Designing a minibinder against an OsmC-like protein

A tryptophan sat on one helix of the target, a bacterial OsmC-like protein, offering a broad aromatic face in a site that also held a loop proline and several lysines and arginines. The starting binder was a helical protein of 63 residues. All the structures and effects on binding described here came from computer prediction, not from laboratory tests.

Target sequence: MTRITAKLDSGMAVEITNGRHHWSADEPLAFGGTDTGPSPYELLLGSLAACTCVTLSWYCQHKKLPLHSITTSYEFARVHADDCKDCDSADKGFIEKIKSDIHIEGDFDDAQKKRLAQIVGRCPVHKTLARGVELVDNTSFVKP

Starting binder: GVNMTEEEKELAEDQIDMMIFVLKNLDPERAEAMSKSYIEDFENEEIKEMMYEVLEELKKEKQ

Predicted structure:
Amino acid sequence: MTRITAKLDSGMAVEITNGRHHWSADEPLAFGGTDTGPSPYELLLGSLAACTCVTLSWYCQHKKLPLHSITTSYEFARVHADDCKDCDSADKGFIEKIKSDIHIEGDFDDAQKKRLAQIVGRCPVHKTLARGVELVDNTSFVKP
Amino acid sequence: GVNMTEEEKELAEDQIDMMIFVLKNLDPERAEAMSKSYIEDFENEEIKEMMYEVLEELKKEKQ
Repeated sequence: MTRITAKLDSGMAVEITNGRHHWSADEPLAFGGTDTGPSPYELLLGSLAACTCVTLSWYCQHKKLPLHSITTSYEFARVHADDCKDCDSADKGFIEKIKSDIHIEGDFDDAQKKRLAQIVGRCPVHKTLARGVELVDNTSFVKP
Repeated sequence: GVNMTEEEKELAEDQIDMMIFVLKNLDPERAEAMSKSYIEDFENEEIKEMMYEVLEELKKEKQ
């Protein structure tokens, strides 16, 4: 089971763990943070990037394809619903998109390139973000 | 017995590989849910039925 816990004692710096690994989030100085870690949305983009890289690497090992390296970049963008031909949304305002540039280095033939490009969109995190998830919150309050 | 276009054959191969991947790398409940999502990318119901049989065989290999 995937489980993450997080703790904030003060400010905007957040310590995060899965019980085996430790990392952090924060905000830039301009936004009232201390810039000691990535922002929450940067962690979201990072999880997608990592999933894409791991999926491609696994696929190439599985198919014995000559992968050398993968370099990616991801960004959030806003587009108007009227300008988004690939969006399947009833929303008539602005839509948030994640845009990616994914560079796969290796000596691939054209069929292999086509398959790798298709695999990019199939990583589990990509599919989870595209479908959305139900969010269920349980809130409690304790005295210091 | 299922007649498949070349595009459907390529998609089936990719989705089987993704099911293998998630069964190895996700906890069982999430791996099954994600596998079903890969299967539902097909429009053809006969292909979906075949892919669900493949999923059950892959799950047996993990036991």

Each mutant of the binder was made from, and compared with, the best design so far, called the parent.

The first mutant changed Asp14 to Tyr and Met18 to Tyr in helix 1. Asp14 had formed salt bridges with the target's Arg115 and Arg122, while Met18 lay against its Thr55 and Arg122. My read on the prediction: probably a large loss in affinity. No reliable binding pose emerged, perhaps because two bulky rings crowded the interface while a useful charge disappeared.

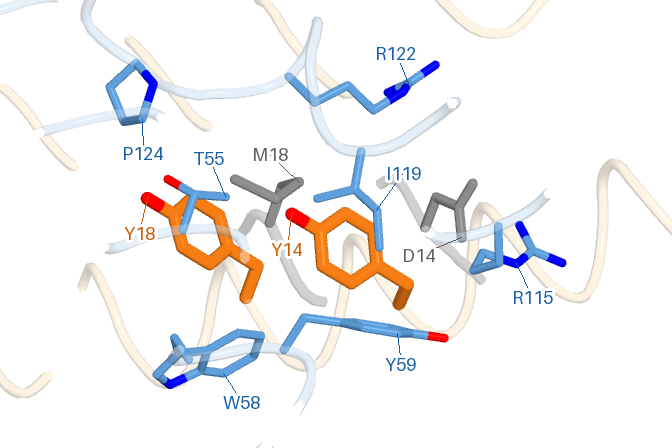
Asp14 to Tyr and Met18 to Tyr near target Thr55, Arg115 and Arg122, with old side chains gray, new ones orange and target residues blue. Throughout, dashed lines are the polar contacts of just the one model drawn; the text goes by what most predictions agree on, which may be fewer bonds.

Glu10 to Tyr and Asp41 to Tyr replaced acids paired with the target's Lys114 and Lys127, respectively. There was reason to expect much weaker binding. The binder could not be placed with confidence, suggesting that at least one salt bridge mattered or that a ring did not fit.

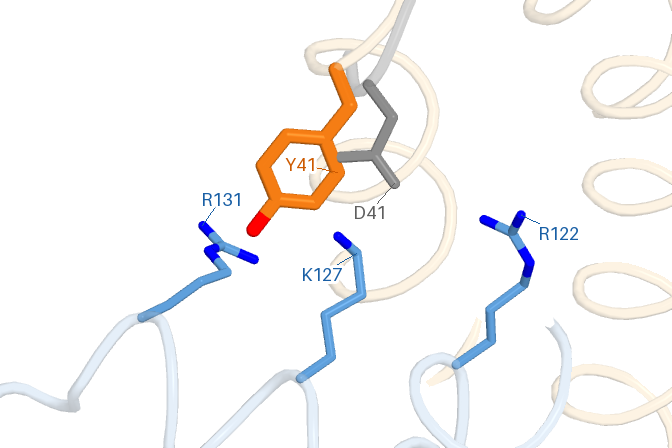
Asp41 to Tyr, laid onto the parent's pose, near target Arg122, Lys127 and Arg131.

Next came Asp17 to Tyr and Arg30 to Gln. Asp17 had hydrogen-bonded to the target's His62 and paired with its Lys63, while Arg30 only grazed its Thr128. The predicted interaction suffered. The pose was uncertain, though a neutral tyrosine could not have kept the salt bridge.

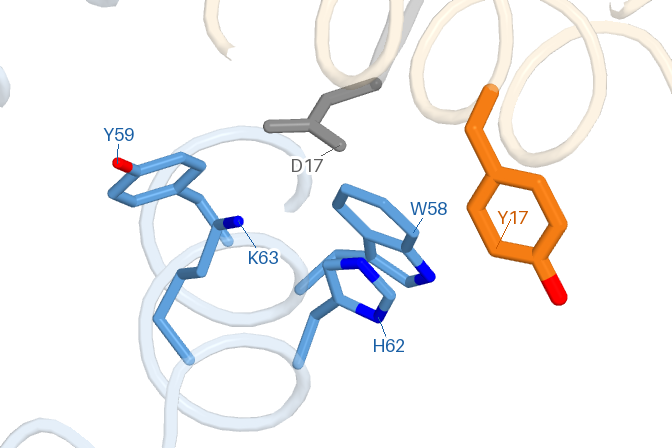
Asp17 to Tyr near target Tyr59, His62 and Lys63.

Arg30 to Gln was then combined with Leu11 to Met, at a helix 1 position that brushed the target's Arg122. In the model, this pair appeared to leave the binder better at binding, and it became the parent. Gln30 hydrogen-bonded to the target's Thr2, and the binder's Asp27 to the backbone of target Met1 and Thr2. This hold on the target's N-terminus may explain the gain, though neither mutation was tested alone.

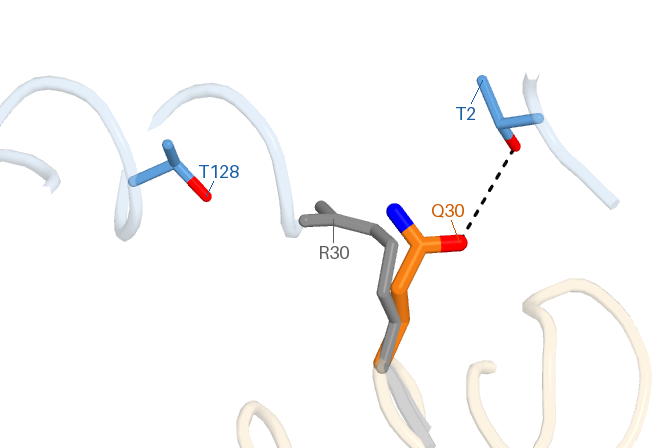
Arg30 to Gln near target Thr2 and Thr128.

Gln15 to Ser and Asp41 to Arg altered a hydrogen-bond partner of the target's Arg122 and the acid facing its Lys127. I read this prediction as a probable steep drop in affinity. There was no trustworthy pose, but an arginine facing a lysine would plausibly turn attraction into repulsion.

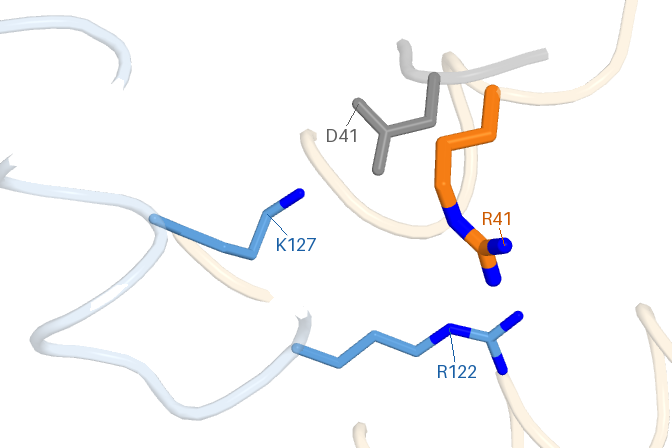
Asp41 to Arg near target Arg122 and Lys127.

In helix 2, Met34 to Ile came with Tyr38 to Gln. Met34 had rested on the target's Pro124 and Lys127, and Tyr38 on its Arg122 and Lys127. Binding was expected to be weaker. Ile34 kept the same partners, and Gln38 preserved a hydrogen bond to the target's Arg122 backbone but stopped packing against that residue, so the missing ring may have mattered.

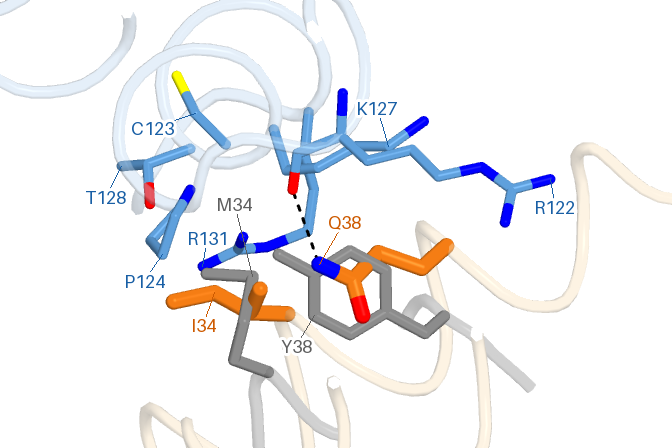
Met34 to Ile and Tyr38 to Gln near target Arg122, Pro124 and Lys127.

Met34 to Leu revisited that position, alongside Lys9 to Glu, where the lysine had no lasting target contact. The modelled interaction was essentially unaffected, and the parent stayed. Leu34 held the target's Lys127 but left its Pro124. Two hydrogen bonds vanished elsewhere, possibly offset by a new one from the binder's Ala33 backbone to target Arg131.

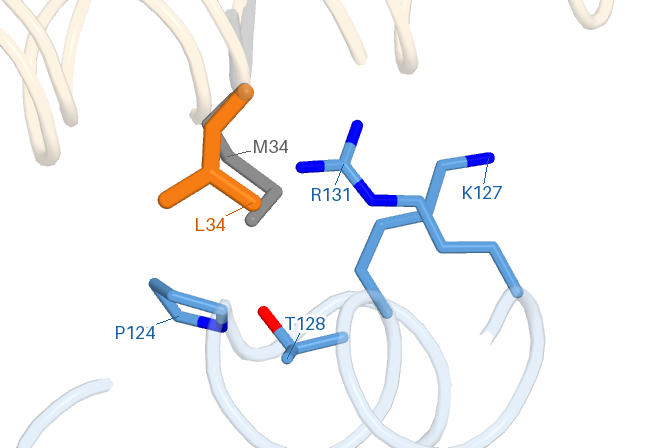
Met34 to Leu near target Pro124, Lys127 and Arg131.

Glu10 to Ala removed the acid paired with the target's Lys114, while Pro28 to Asp changed a helix 2 residue without a steady partner. The model left the binder about as good at binding as before, and neither mutation was kept. Ala10 merely skimmed the target's Arg115, which suggested that the old salt bridge was dispensable.

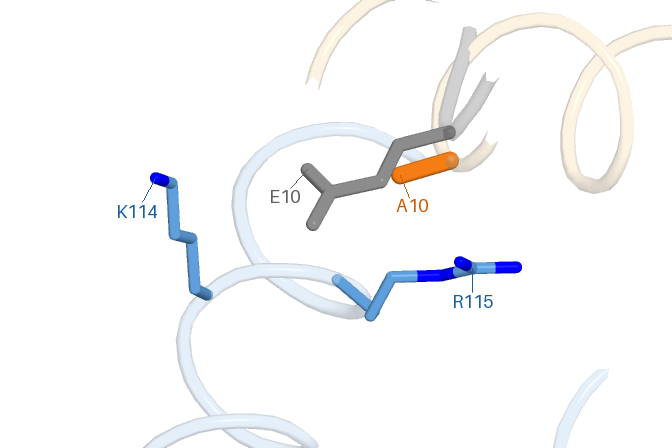
Glu10 to Ala near target Lys114 and Arg115.

Glu13 to Arg and Asp41 to Ser replaced acids bridging to the target's Arg115 and Lys127. My read: probably a heavy loss in predicted affinity. No dependable pose was found. Removing two negative charges and adding a positive one likely suited this basic surface poorly.

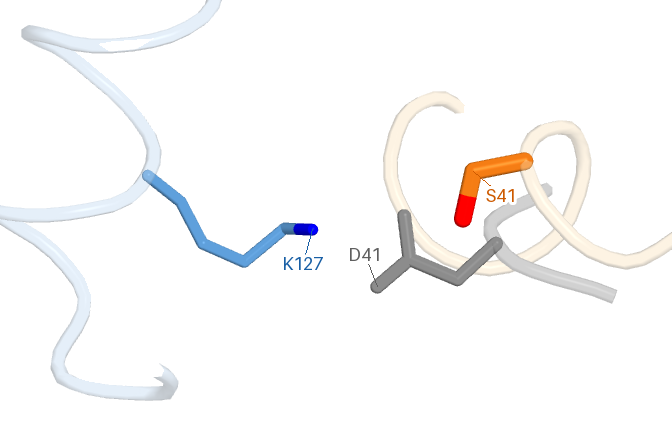
Asp41 to Ser, laid onto the parent's pose, near target Lys127.

Glu10 to Ile and Met11 to Lys changed neighbors that had paired with the target's Lys114 and grazed its Arg122. There were grounds to expect stronger binding, and this mutant became the parent. Ile10 packed against target Arg115, while Lys11 stayed peripheral. The binder's Asp14 shifted from target Arg122 to Tyr59, its Leu26 reached target Pro124, and its Gln30 lost the bond to target Thr2. The added packing may have outweighed the lost polar contacts.

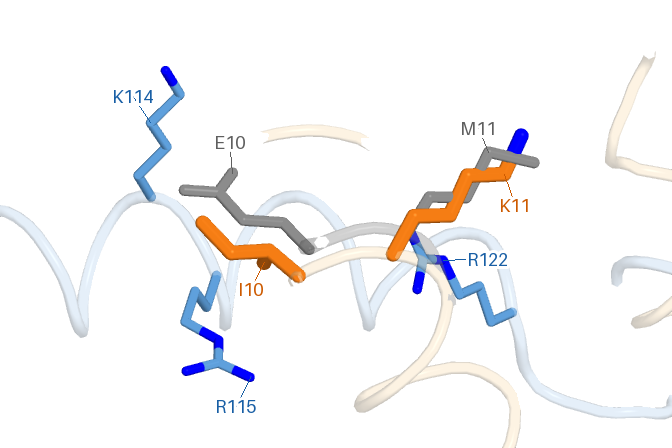
Glu10 to Ile and Met11 to Lys near target Lys114, Arg115 and Arg122.

Gln15 to Trp and Asp17 to Asn followed. Gln15 had engaged the target's Arg122, and Asp17 its His62 and Lys63. The computed interaction suffered badly. Without a credible pose the cause was unclear, but tryptophan's bulk and the lost charge were both candidates.

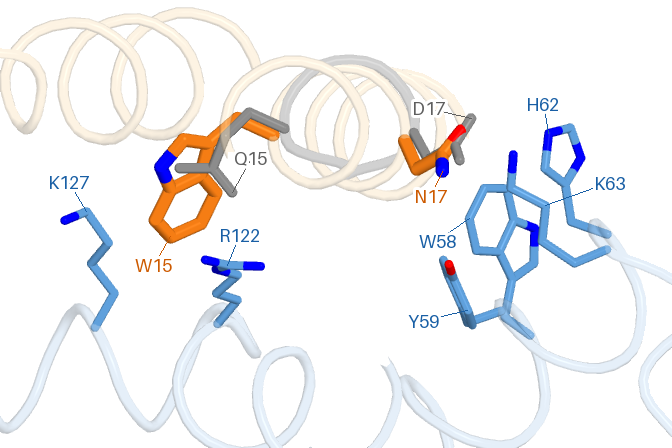
Gln15 to Trp and Asp17 to Asn near target His62, Lys63 and Arg122.

Met18 to Leu was paired with Tyr38 to Trp. Met18 had touched the target's Thr55, Ile119 and Arg122, and Tyr38 had bonded to that arginine's backbone. In the model, the binder appeared far worse at binding. Leu18 no longer reached target Thr55, and Trp38 gave up target Arg122 for Pro124. Methionine's reach, tyrosine's hydroxyl or both were probably missed.

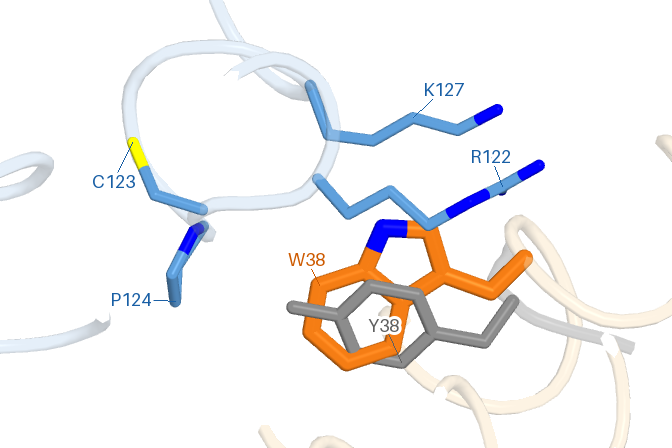
Tyr38 to Trp near target Arg122, Pro124 and Lys127.

Gln15 to Asn shortened a partner of the target's Arg122, and Asn25 to Phe changed a helix 1 residue that scarcely reached its Trp58. I read the prediction as a probable gain in affinity, and both mutations entered the parent. Asn15 kept its hydrogen bond and packing, Phe25 settled against target Trp58, and the binder's Val22 met target Pro124. Better cover for the tryptophan was a plausible reason, although the two mutations were never separated.

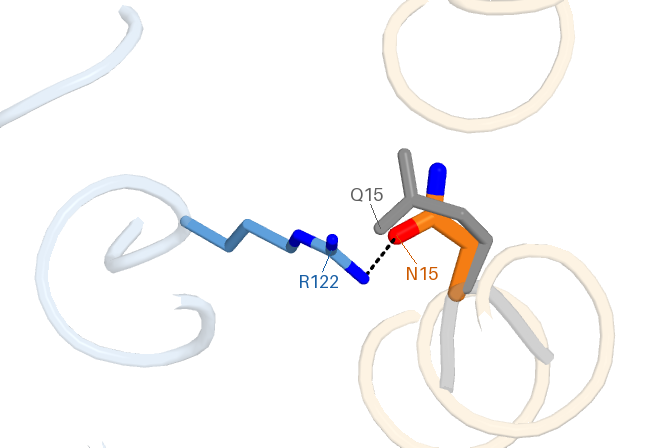
Gln15 to Asn beside target Arg122.

Ser37 to Asp replaced a serine hydrogen-bonded to the target's Lys127 and Arg131, while Leu55 to Tyr changed a helix 3 residue with no stable target contact. There was reason to expect weaker binding. Asp37 formed a salt bridge with target Arg131 but only packed against Lys127, and Tyr55 found no partner. The contacts did not clearly explain the loss.

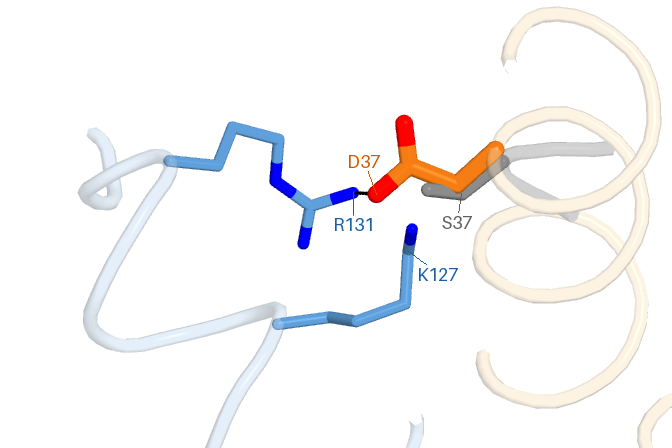
Ser37 to Asp near target Lys127 and Arg131.

Ile10 to Leu and Met34 to Lys altered residues resting, respectively, on the target's Arg115 and on its Pro124 and Lys127. The predicted interaction suffered greatly. Both kept those contacts, and Lys34 even added a hydrogen bond to target Thr128, though the binder's Ser37 lost its bond to target Arg131. A positive charge among basic target residues may have been the problem.

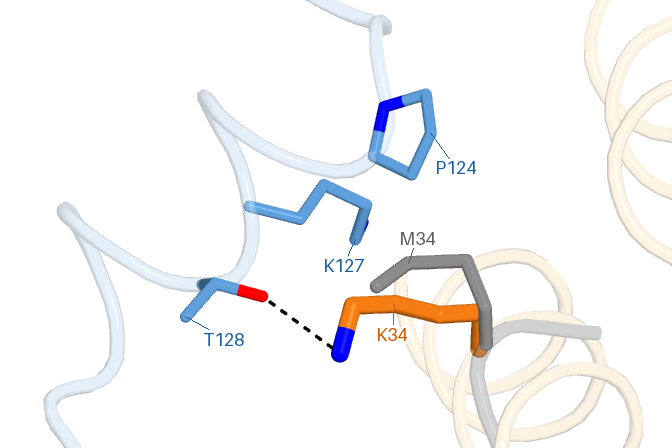
Met34 to Lys near target Pro124, Lys127 and Thr128.

Asp17 to Glu lengthened the acid facing the target's His62 and Lys63, and Ile20 to Pro replaced a residue lying on its Trp58. The modelled binder appeared much worse at binding. Glu17 kept target Lys63 but lost His62, and the binder's Glu13 lost both its salt bridges. Pro20 still touched the tryptophan, but proline lacks a backbone hydrogen-bond donor and may have distorted helix 1.

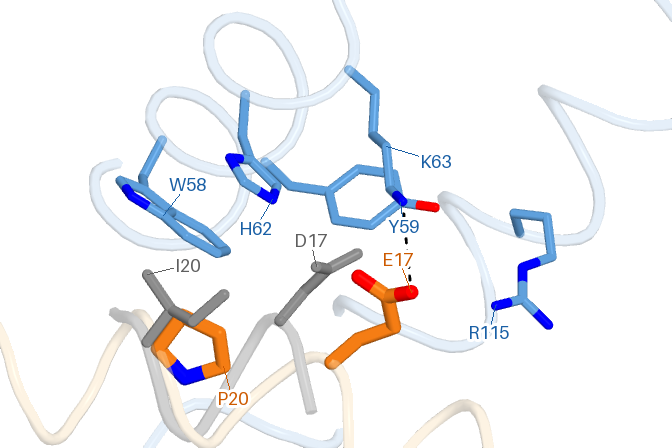
Asp17 to Glu and Ile20 to Pro near target Trp58, His62 and Lys63.

Glu13 to Val came with Lys24 to Glu. Glu13 had bridged the target's Lys63 and Arg115, while Lys24 lightly touched its Trp58. My read on this prediction: probably a large loss in affinity. Val13 hardly reached either partner, and a new hydrogen bond from Glu24 to target Trp58 apparently could not compensate.

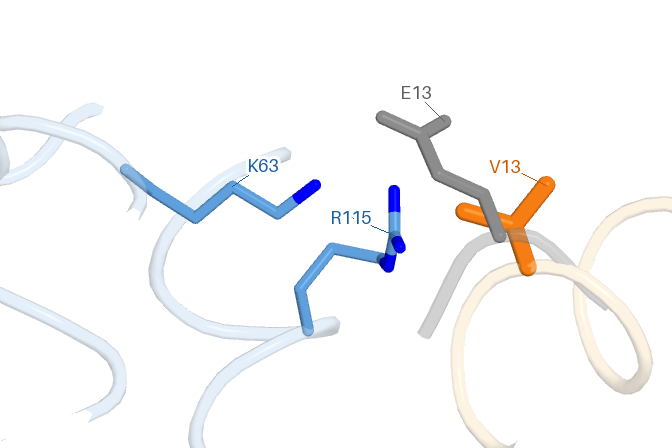
Glu13 to Val near target Lys63 and Arg115.

The best design overall was the mutant that introduced Gln15 to Asn and Asn25 to Phe, and it also carried Ile10, Lys11 and Gln30 from earlier parents. It was predicted to bind far better than the starting binder, with moderate confidence in its interface.

Final binder: GVNMTEEEKIKAEDNIDMMIFVLKFLDPEQAEAMSKSYIEDFENEEIKEMMYEVLEELKKEKQ

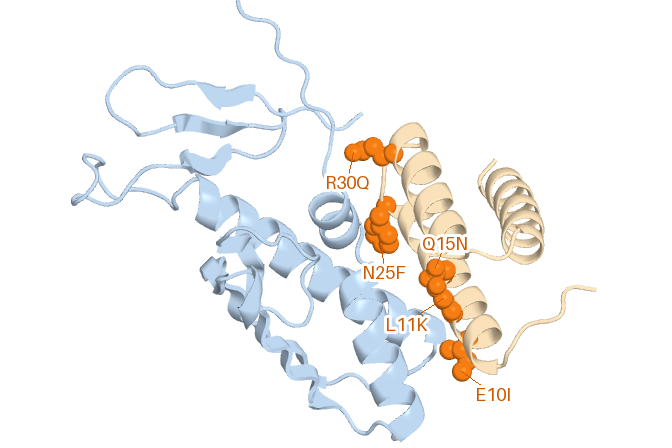
The final complex, with the target pale blue, the binder pale orange and side chains that differ from the start as orange spheres.

The predictions favored a nonpolar center flanked by acids. In the center, the binder's Ile20, Phe21 and Phe25 covered target Trp58, while its Phe21, Val22, Leu26 and Met34 surrounded target Pro124. Its long, flexible Met18 spanned target Thr55, Ile119 and Arg122. The binder's acids at 13, 14, 17 and 41 met the target's Lys63, Arg115 and Lys127, whereas position 10 could be nonpolar. An amide at 15 and tyrosine at 38 held target Arg122, serine at 37 bonded to target Lys127 and Arg131, and aspartate at 27 held the target's N-terminus.

The predictions disfavored replacing those four flanking acids, putting positive charge at 13, 34 or 41, adding bulky rings at 14, 15, 17 or 18, and placing proline within helix 1. Because every mutant carried two mutations, each of these warnings remained an inference.